Substitutions in a nanobody directed at a MoaD/ThiS family protein

The surface this nanobody covers on its target, a MoaD/ThiS family protein, is built from β-strands and the loops beside them. It offers a hydrophobic patch of alanine, valine and isoleucine side chains, a polar loop along one edge, and a charged lysine and glutamate. All structures and binding outcomes described here are a model's predictions, not measurements.

Target sequence: MNQIIKVKIAASRQWKELEFKAGMRVKDVLETLRYHPASIALTSLNGTQSDENAELKDGDELIFVPSIGGG

Starting nanobody: QVQLQESGGGSVQAGGSLKLSCAASGRFSRLLIIGWFRQAPGQDREFVATIDRGGNTYYADSVKGRFTISRDNAKNTGYLQMNSLKPEDTAVYYCAAVVARADDDGTRDLYWGQGTQVTVSS

Predicted starting complex, target first:
């Protein structure tokens, strides 16, 4: 059983896989991707809107839309 | 593939109202999150509003109390009612949607519309 999080940033065609660790939150994923939470306009966690403090589970899917026009 | 088509843009005087629509079509099983973003010339794209499948809504502070997002799941369509419009609301408005793909494996994806112009004159 792999412990991973799937992440997509808007306009990207590919999902990234990140290692999941217990206690991991959305903001930890953003830090890994080098995005400040304030630069994110939309966070989708498994198809539901969420915020930077939401705790993740193994296999979760995140989609981020940045607030800056670079996609 | 999923297509998003915006409509309802146009020109209006300050204080006026417009209603934008975003219709989703193509191959998908469920429309999960519908949202609106806008971009004025020379500015970054700005979040406006989103609505998820459960009906929860989120708004940028700049539009709270003036704009209302809603959705009609039977028509796979989202709406943005824009009241008390100001010249500062002038922008191209883009629909965005997170959908579940038709193959039912739980894969989710994000799509964008082409944008619709909203112009608010004083």
């Amino acid at each position: 059983m792999n412990q991973i999080i799937k992440v997509k940033i808007a306009a990207s065609r590919q999902w990234k896989e990140l290692e999941f660790k217990a206690g991991m939150r959305v903001k930890d994923v953003l830090e890994t991707l080098r995005y400040h939470p304030a630069s994110i306009a939309l966070t989708s966690l498994n198809g539901t809107q969420s915020d930077e403090n939401a705790e993740l589970k193994d296999g979760d899917e995140l989609i981020f839309v940045p607030s800056i026009g670079g996609g | 593939q999923v297509q998003l088509q915006e409509s309802g843009g146009g020109s209006v005087q300050a204080g006026g109202s417009l209603k934008l629509s975003c219709a989703a079509s193509g191959r998908f099983s469920r429309l999960l999150i519908i949202g609106w973003f806008r971009q004025a010339p020379g500015q970054d794209r700005e979040f406006v509003a989103t609505i998820d499948r459960g009906g929860n809504t989120y708004y940028a502070d700049s539009v709270k109390g003036r704009f209302t997002i809603s959705r009609d799941n039977a028509k796979n369509t989202g709406y943005l009612q824009m009241n008390s419009l100001k010249p500062e609301d002038t922008a191209v408005y883009y629909c965005a949607a997170v959908v579940a793909r038709a193959d039912d494996d739980g894969t989710r994806d994000l799509y964008w519309g082409q944008g619709t112009q909203v112009t608010v004159s004083s």

Residues are numbered sequentially along each chain, not by an antibody scheme.

In the starting complex, the binder's framework residues F37, F47 and W112, together with V98 and L110 of CDR3, cover the hydrophobic patch formed by the target's A10, A41, I63 and V65. CDR1 and CDR2 meet the target's stretch from S44 to Q49. Salt bridges join the binder's R108 to the target's E61 and the binder's D109 to the target's K8. Each variant is made from the baseline, the best design so far, and compared with it. Substitutions are always in the binder.

The first variant combines D52→K in CDR2 with R108→N in CDR3, and its predicted binding underperforms the baseline. D52 only grazes the target's Q49, whereas R108 pairs with E61 and hydrogen bonds to the backbone of the target's N46. The model cannot place the variant with confidence, so there are no new contacts to read. Neutral asparagine cannot keep the salt bridge, and lysine reverses the charge at position 52, but either change could be responsible. The starting design remains the baseline.

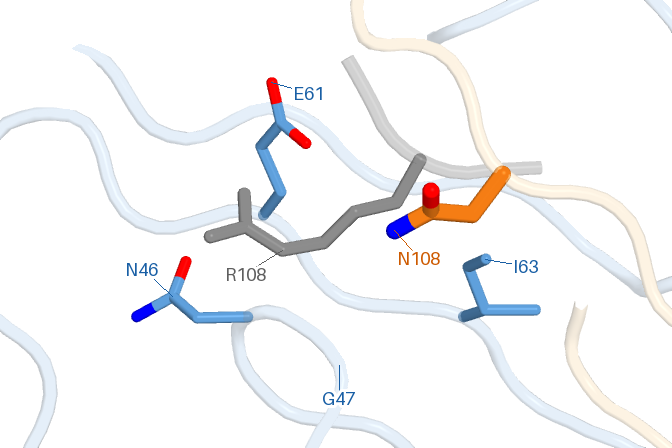
R108→N beside the target's N46, G47, E61 and I63, with the old side chain in gray, the new one in orange and target residues in blue. Throughout, dashed lines are the polar contacts of just the one model drawn; the text goes by what most predictions agree on, which may be fewer bonds.

Taken alone, G106→L in CDR3 may well make the nanobody bind less tightly than the baseline, according to the model. G106 makes only glancing contact with the target's E61, and the leucine variant has no reliable docked position. Glycine can adopt backbone angles that are difficult for other residues, so a possible explanation is that leucine disturbs the shape of the loop. Glycine stays.

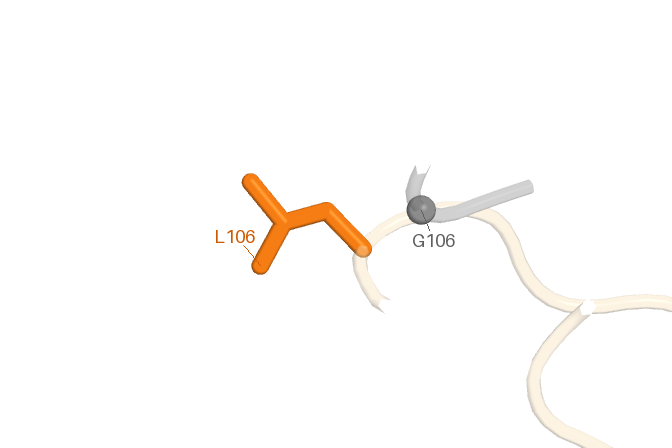
G106→L, with no target residue close enough to be drawn.

Given Y58→R in CDR2, the model expects improved binding. Tyrosine rests against the target's Q49, and arginine does the same, while the binder's T50 gains a contact with the target's L42. Arginine is more flexible than the aromatic ring and may let CDR2 settle closer, although such a modest change in contacts does not fully explain the gain. This variant becomes the baseline.

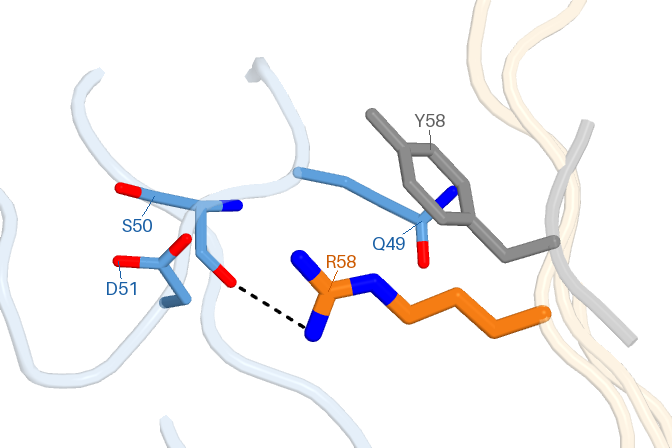
Y58→R with the target's Q49, S50 and D51.

After L32→N in CDR1 and D52→S in CDR2, modelled binding moves upward from the baseline. Leucine simply leans on the target's G47, while asparagine keeps that contact and adds a hydrogen bond to its backbone. A glycine in a loop leaves its backbone accessible, which suits a small amide partner. Serine touches the target's Q49 as aspartate did, but without the charge.

The surroundings shift as well. The binder's V98 now reaches the target's S44 and R108 reaches G47, while I33 leaves G47 and T48 and R58 leaves Q49. The new hydrogen bond is an appealing explanation, but neither substitution is tested separately, so the credit belongs to the pair. Both are carried forward.

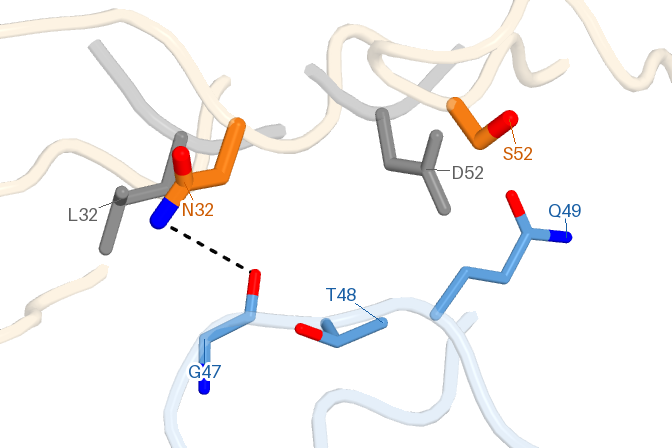
L32→N and D52→S with the target's G47, T48 and Q49.

The bottom line on D109→L in CDR3 is much poorer predicted binding. Aspartate forms the salt bridge with the target's K8, and with leucine in its place the model finds no convincing arrangement of the complex. Leucine has a similar branched shape but nothing to offer a positive charge, so the loss of the ion pair is the likely cause. D109 is retained.

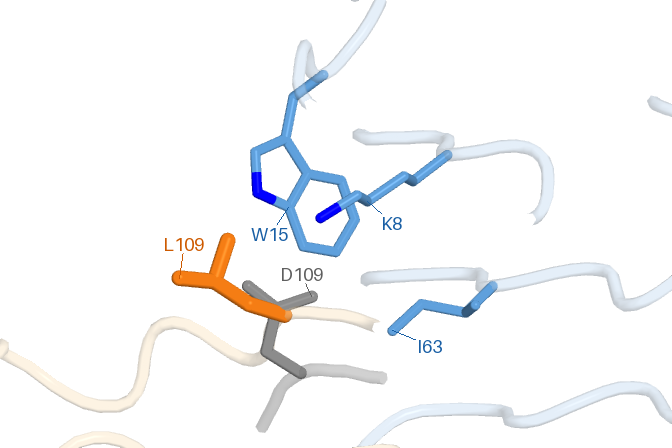
D109→L with the target's K8, W15 and I63.

The modelled binding of the I33→V variant, altered in CDR1, falls far short of the baseline. Isoleucine here spans the target's L42, S44 and Q49. Valine keeps only L42, and the binder's V98 also loses its hold on S44. The two side chains differ by a single carbon, which suggests that this site depends on a close fit and that shortening one residue can loosen the packing of another. The baseline keeps I33.

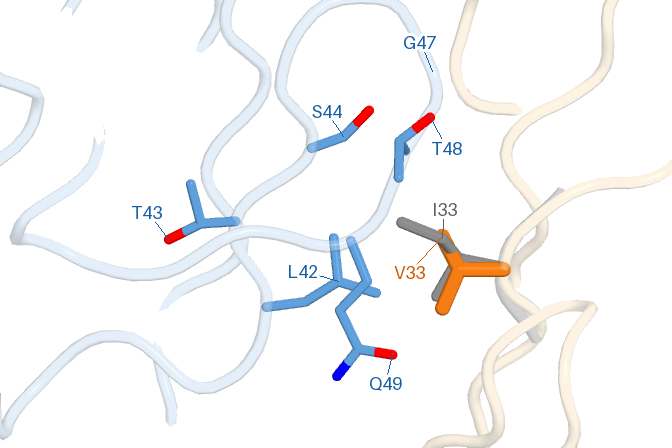
I33→V with the target's L42, T43, S44, G47, T48 and Q49.

On its own, R108→P is predicted to leave the nanobody binding about as tightly as the baseline. In this baseline, arginine lies against the target's N46 and G47 and hydrogen bonds to the N46 backbone, but no longer shows its initial salt bridge with E61. Proline touches the same residues without the hydrogen bond. Either that bond contributes little, or a stiffer loop makes up for it. With no gain, the substitution is not adopted.

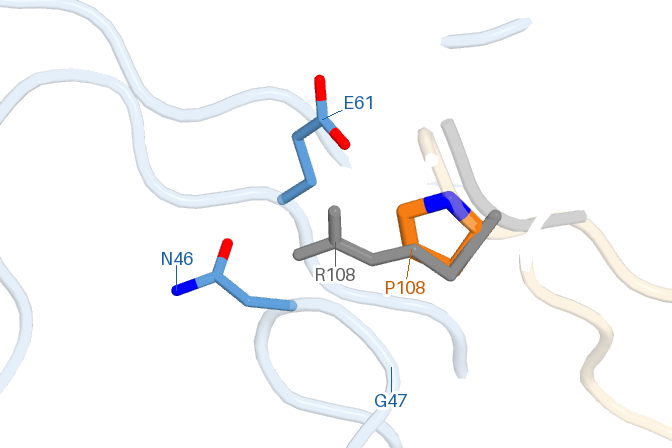
R108→P with the target's N46, G47 and E61.

With V98→P at the base of CDR3, the model expects greatly diminished binding. Valine sits against the target's S44 and I63, and the proline variant cannot be docked with any certainty. Proline lacks a backbone amide hydrogen and restricts the chain's geometry, so it may distort the strand leading into CDR3. The residue tolerated at position 108 is thus a poor fit here, and V98 stays.

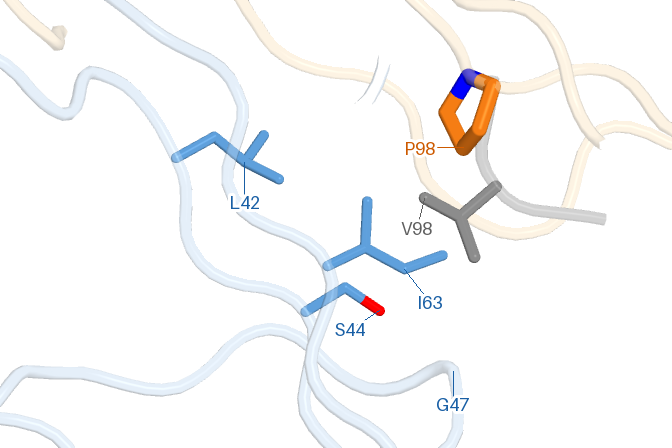
V98→P with the target's L42, S44, G47 and I63.

When R58→I is paired with R108→Y, predicted binding moves sharply downward. In the baseline, R58 now hydrogen bonds to the backbone of the target's I40 and A41. Isoleucine has no side-chain donor and merely brushes Q49, and the binder's F37 loses contact with A41. Tyrosine at 108 keeps arginine's contacts with the target's N46 and G47 and adds a hydrogen bond from its own backbone to E61. The losses therefore point toward position 58, although the pairing prevents a firm assignment. Neither substitution is kept.

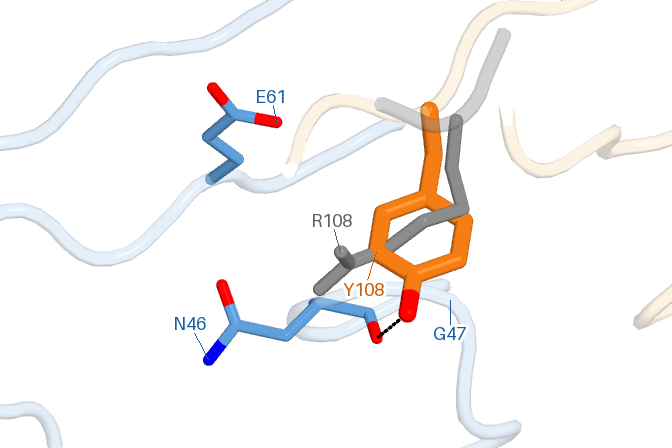
R108→Y with the target's N46, G47 and E61.

For I33→T, the computed verdict is much poorer binding. Isoleucine's contacts with the target's L42, S44 and Q49 give way to a complex the model cannot settle on. Threonine is about the size of valine and more polar. Together, these two variants suggest that branching near the backbone is not enough, and that the site needs isoleucine's full hydrophobic reach. I33 remains.

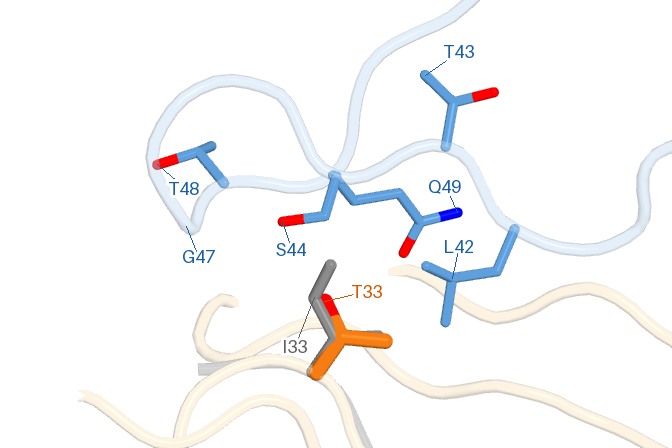
I33→T with the target's L42, T43, S44, G47, T48 and Q49.

The R108→H variant outperforms the baseline in predicted binding. Histidine gives up arginine's hydrogen bond to the backbone of the target's N46 but stays in contact with N46 and G47. It also lies against the target's E61 and hydrogen bonds to it through both backbone and side chain. A compact ring with polar nitrogens seems well matched to this spot, where it can touch the loop and engage the carboxylate at once. This variant is the new baseline.

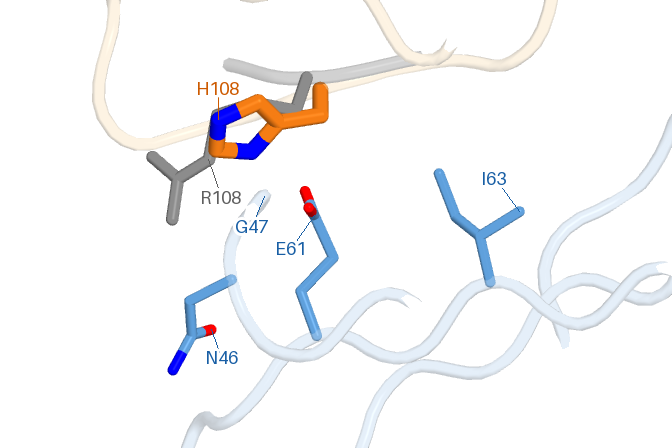
R108→H with the target's N46, G47, E61 and I63.

A variant carrying N56→S and R58→K, both in CDR2, may well bind as tightly as the baseline, by the model's estimate. Neither asparagine nor serine at 56 has a lasting contact with the target. Lysine preserves arginine's hydrogen bond to the backbone of the target's A41, and the loss of contact between the binder's F37 and A41 carries no evident cost. The baseline is unchanged.

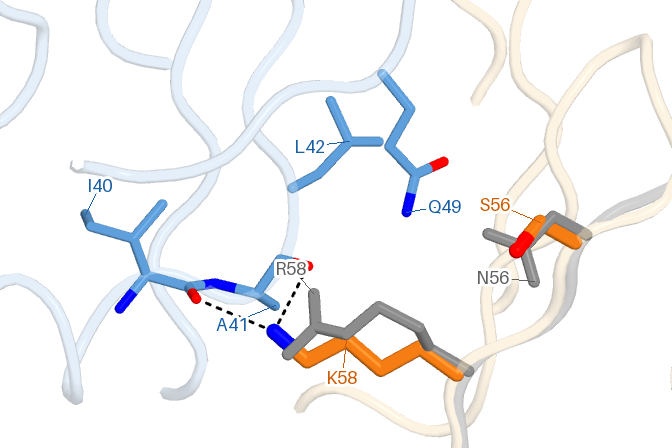
R58→K and N56→S with the target's I40, A41, L42 and Q49.

Given H108→R together with D109→E, the model expects severely diminished binding. Arginine regains its hydrogen bond to the target's N46 backbone and forms a salt bridge with E61, but loses histidine's close packing and hydrogen bonds with that glutamate. Glutamate at 109 still pairs with the target's K8. The return to arginine undoes an earlier gain, and the longer acid may add strain, but the contacts alone do not explain so large a drop. Salt bridges evidently do not guarantee a better prediction, and both substitutions are discarded.

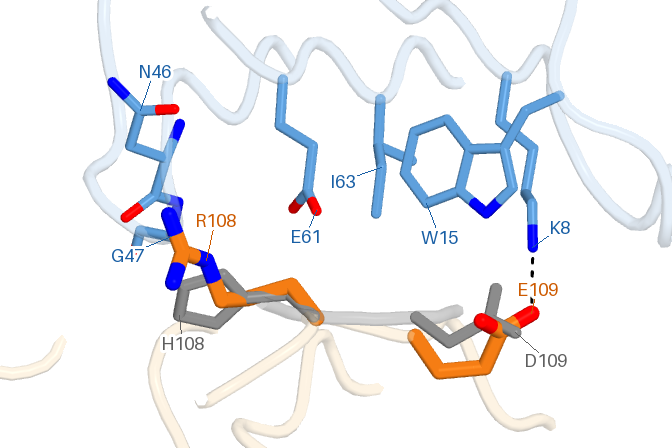
H108→R and D109→E with the target's K8, W15, N46, G47, E61 and I63.

Per the model, binding after R58→K alone moves neither up nor down. Lysine again takes over the hydrogen bond to the backbone of the target's A41. Both side chains are long, positive and able to donate to a carbonyl, which probably explains why they are interchangeable here. Arginine stays in the baseline.

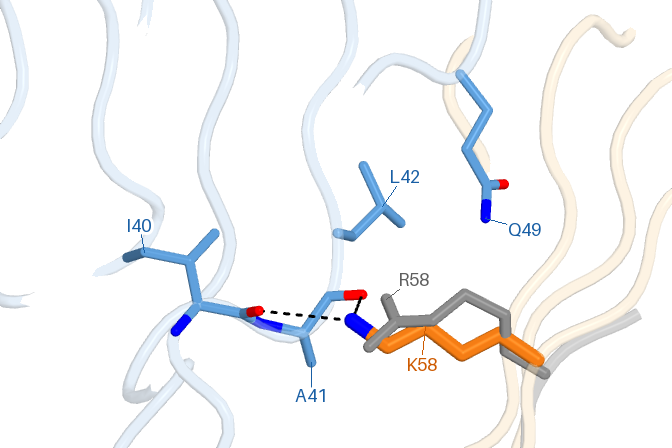
R58→K with the target's I40, A41, L42 and Q49.

The bottom line on N56→S alone is that predicted binding is essentially unaffected. The position makes no steady contact with the target before or after, so exchanging one small polar residue for another has little to act on. The substitution is not carried forward.

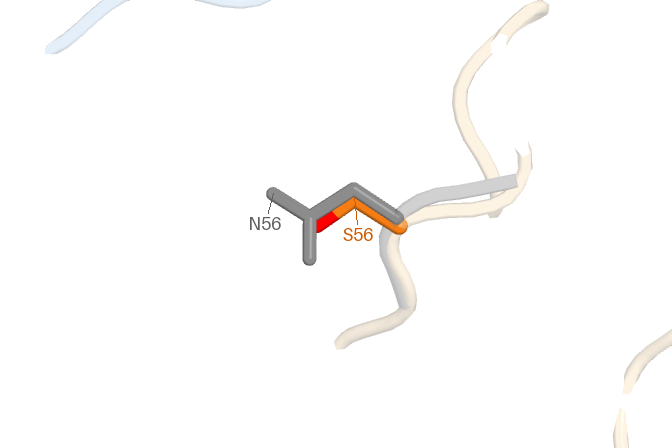
N56→S, with no target residue near enough to be shown.

The H108→F variant underperforms the baseline in modelled binding. Phenylalanine keeps the contacts with the target's N46 and G47 but loses all of histidine's interactions with E61. Since both residues are flat rings, the comparison suggests that histidine's advantage comes from its polar fit to the glutamate rather than from aromatic character alone. H108 is retained.

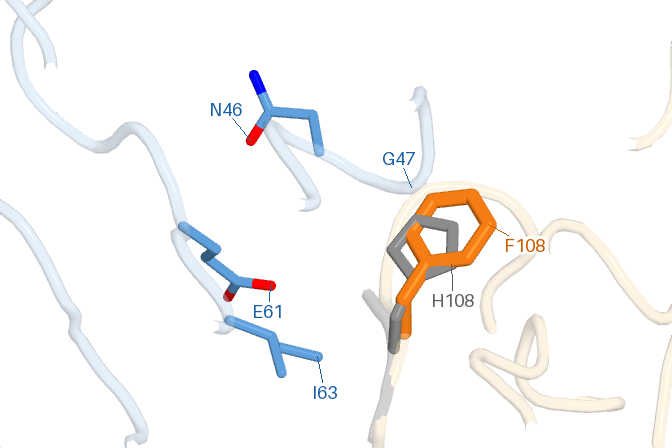
H108→F with the target's N46, G47, E61 and I63.

Taken together, N56→S in CDR2 and D103→T in CDR3 are predicted to give binding about as tight as the baseline. Neither position engages the target consistently, with either the old or the new side chain. Even the removal of a negative charge at 103 makes no clear difference, and the baseline stands.

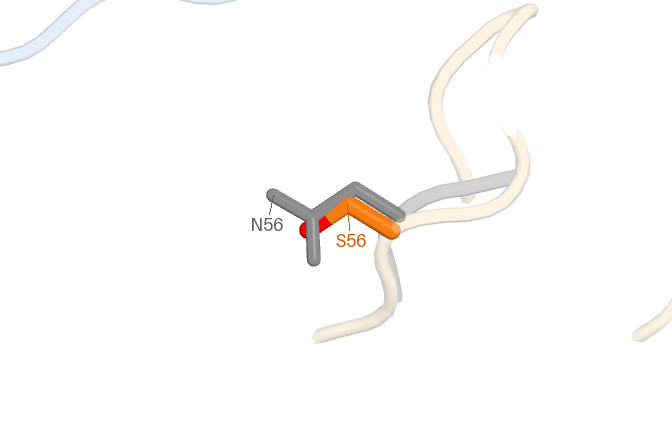
N56→S, with no target residue within drawing distance.

The best design overall is the one reached with R108→H, which also carries L32→N, D52→S and Y58→R. It is predicted to bind far better than the starting nanobody, and the model is confident in its interface. Its framework also holds the target's C-terminal tail, with backbone hydrogen bonds from the binder's F47 to the target's S67 and from the binder's R45 to the target's G69.

Final nanobody: QVQLQESGGGSVQAGGSLKLSCAASGRFSRLNIIGWFRQAPGQDREFVATISRGGNTRYADSVKGRFTISRDNAKNTGYLQMNSLKPEDTAVYYCAAVVARADDDGTHDLYWGQGTQVTVSS

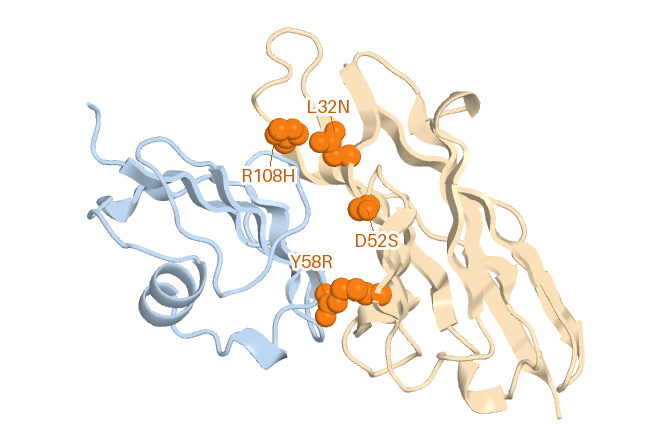
The whole final complex, with the target in pale blue, the binder in pale orange and the side chains that differ from the start as orange spheres.

For this target, the predictions favor a well-fitted hydrophobic center with specific polar partners around it. The binder's I33 supplies the reach to span the target's L42, S44 and Q49, with V98 also meeting S44. The binder's F37, F47, L110 and W112 cover the hydrophobic patch, though no variant tests them. Around this center, the model prefers aspartate at 109 for the target's K8, histidine at 108 for E61, and arginine or lysine at 58 for the A41 backbone. Asparagine at 32, which bonds to the G47 backbone, is favored in combination with serine at 52.

The same predictions argue against a shorter or more polar residue at 33, proline at 98, leucine at 106 or 109, and phenylalanine at 108. Isoleucine at 58 and glutamate at 109 are suspect, though each is seen only alongside another substitution. Positions 56 and 103 tolerate the changes tried but offer no predicted gain.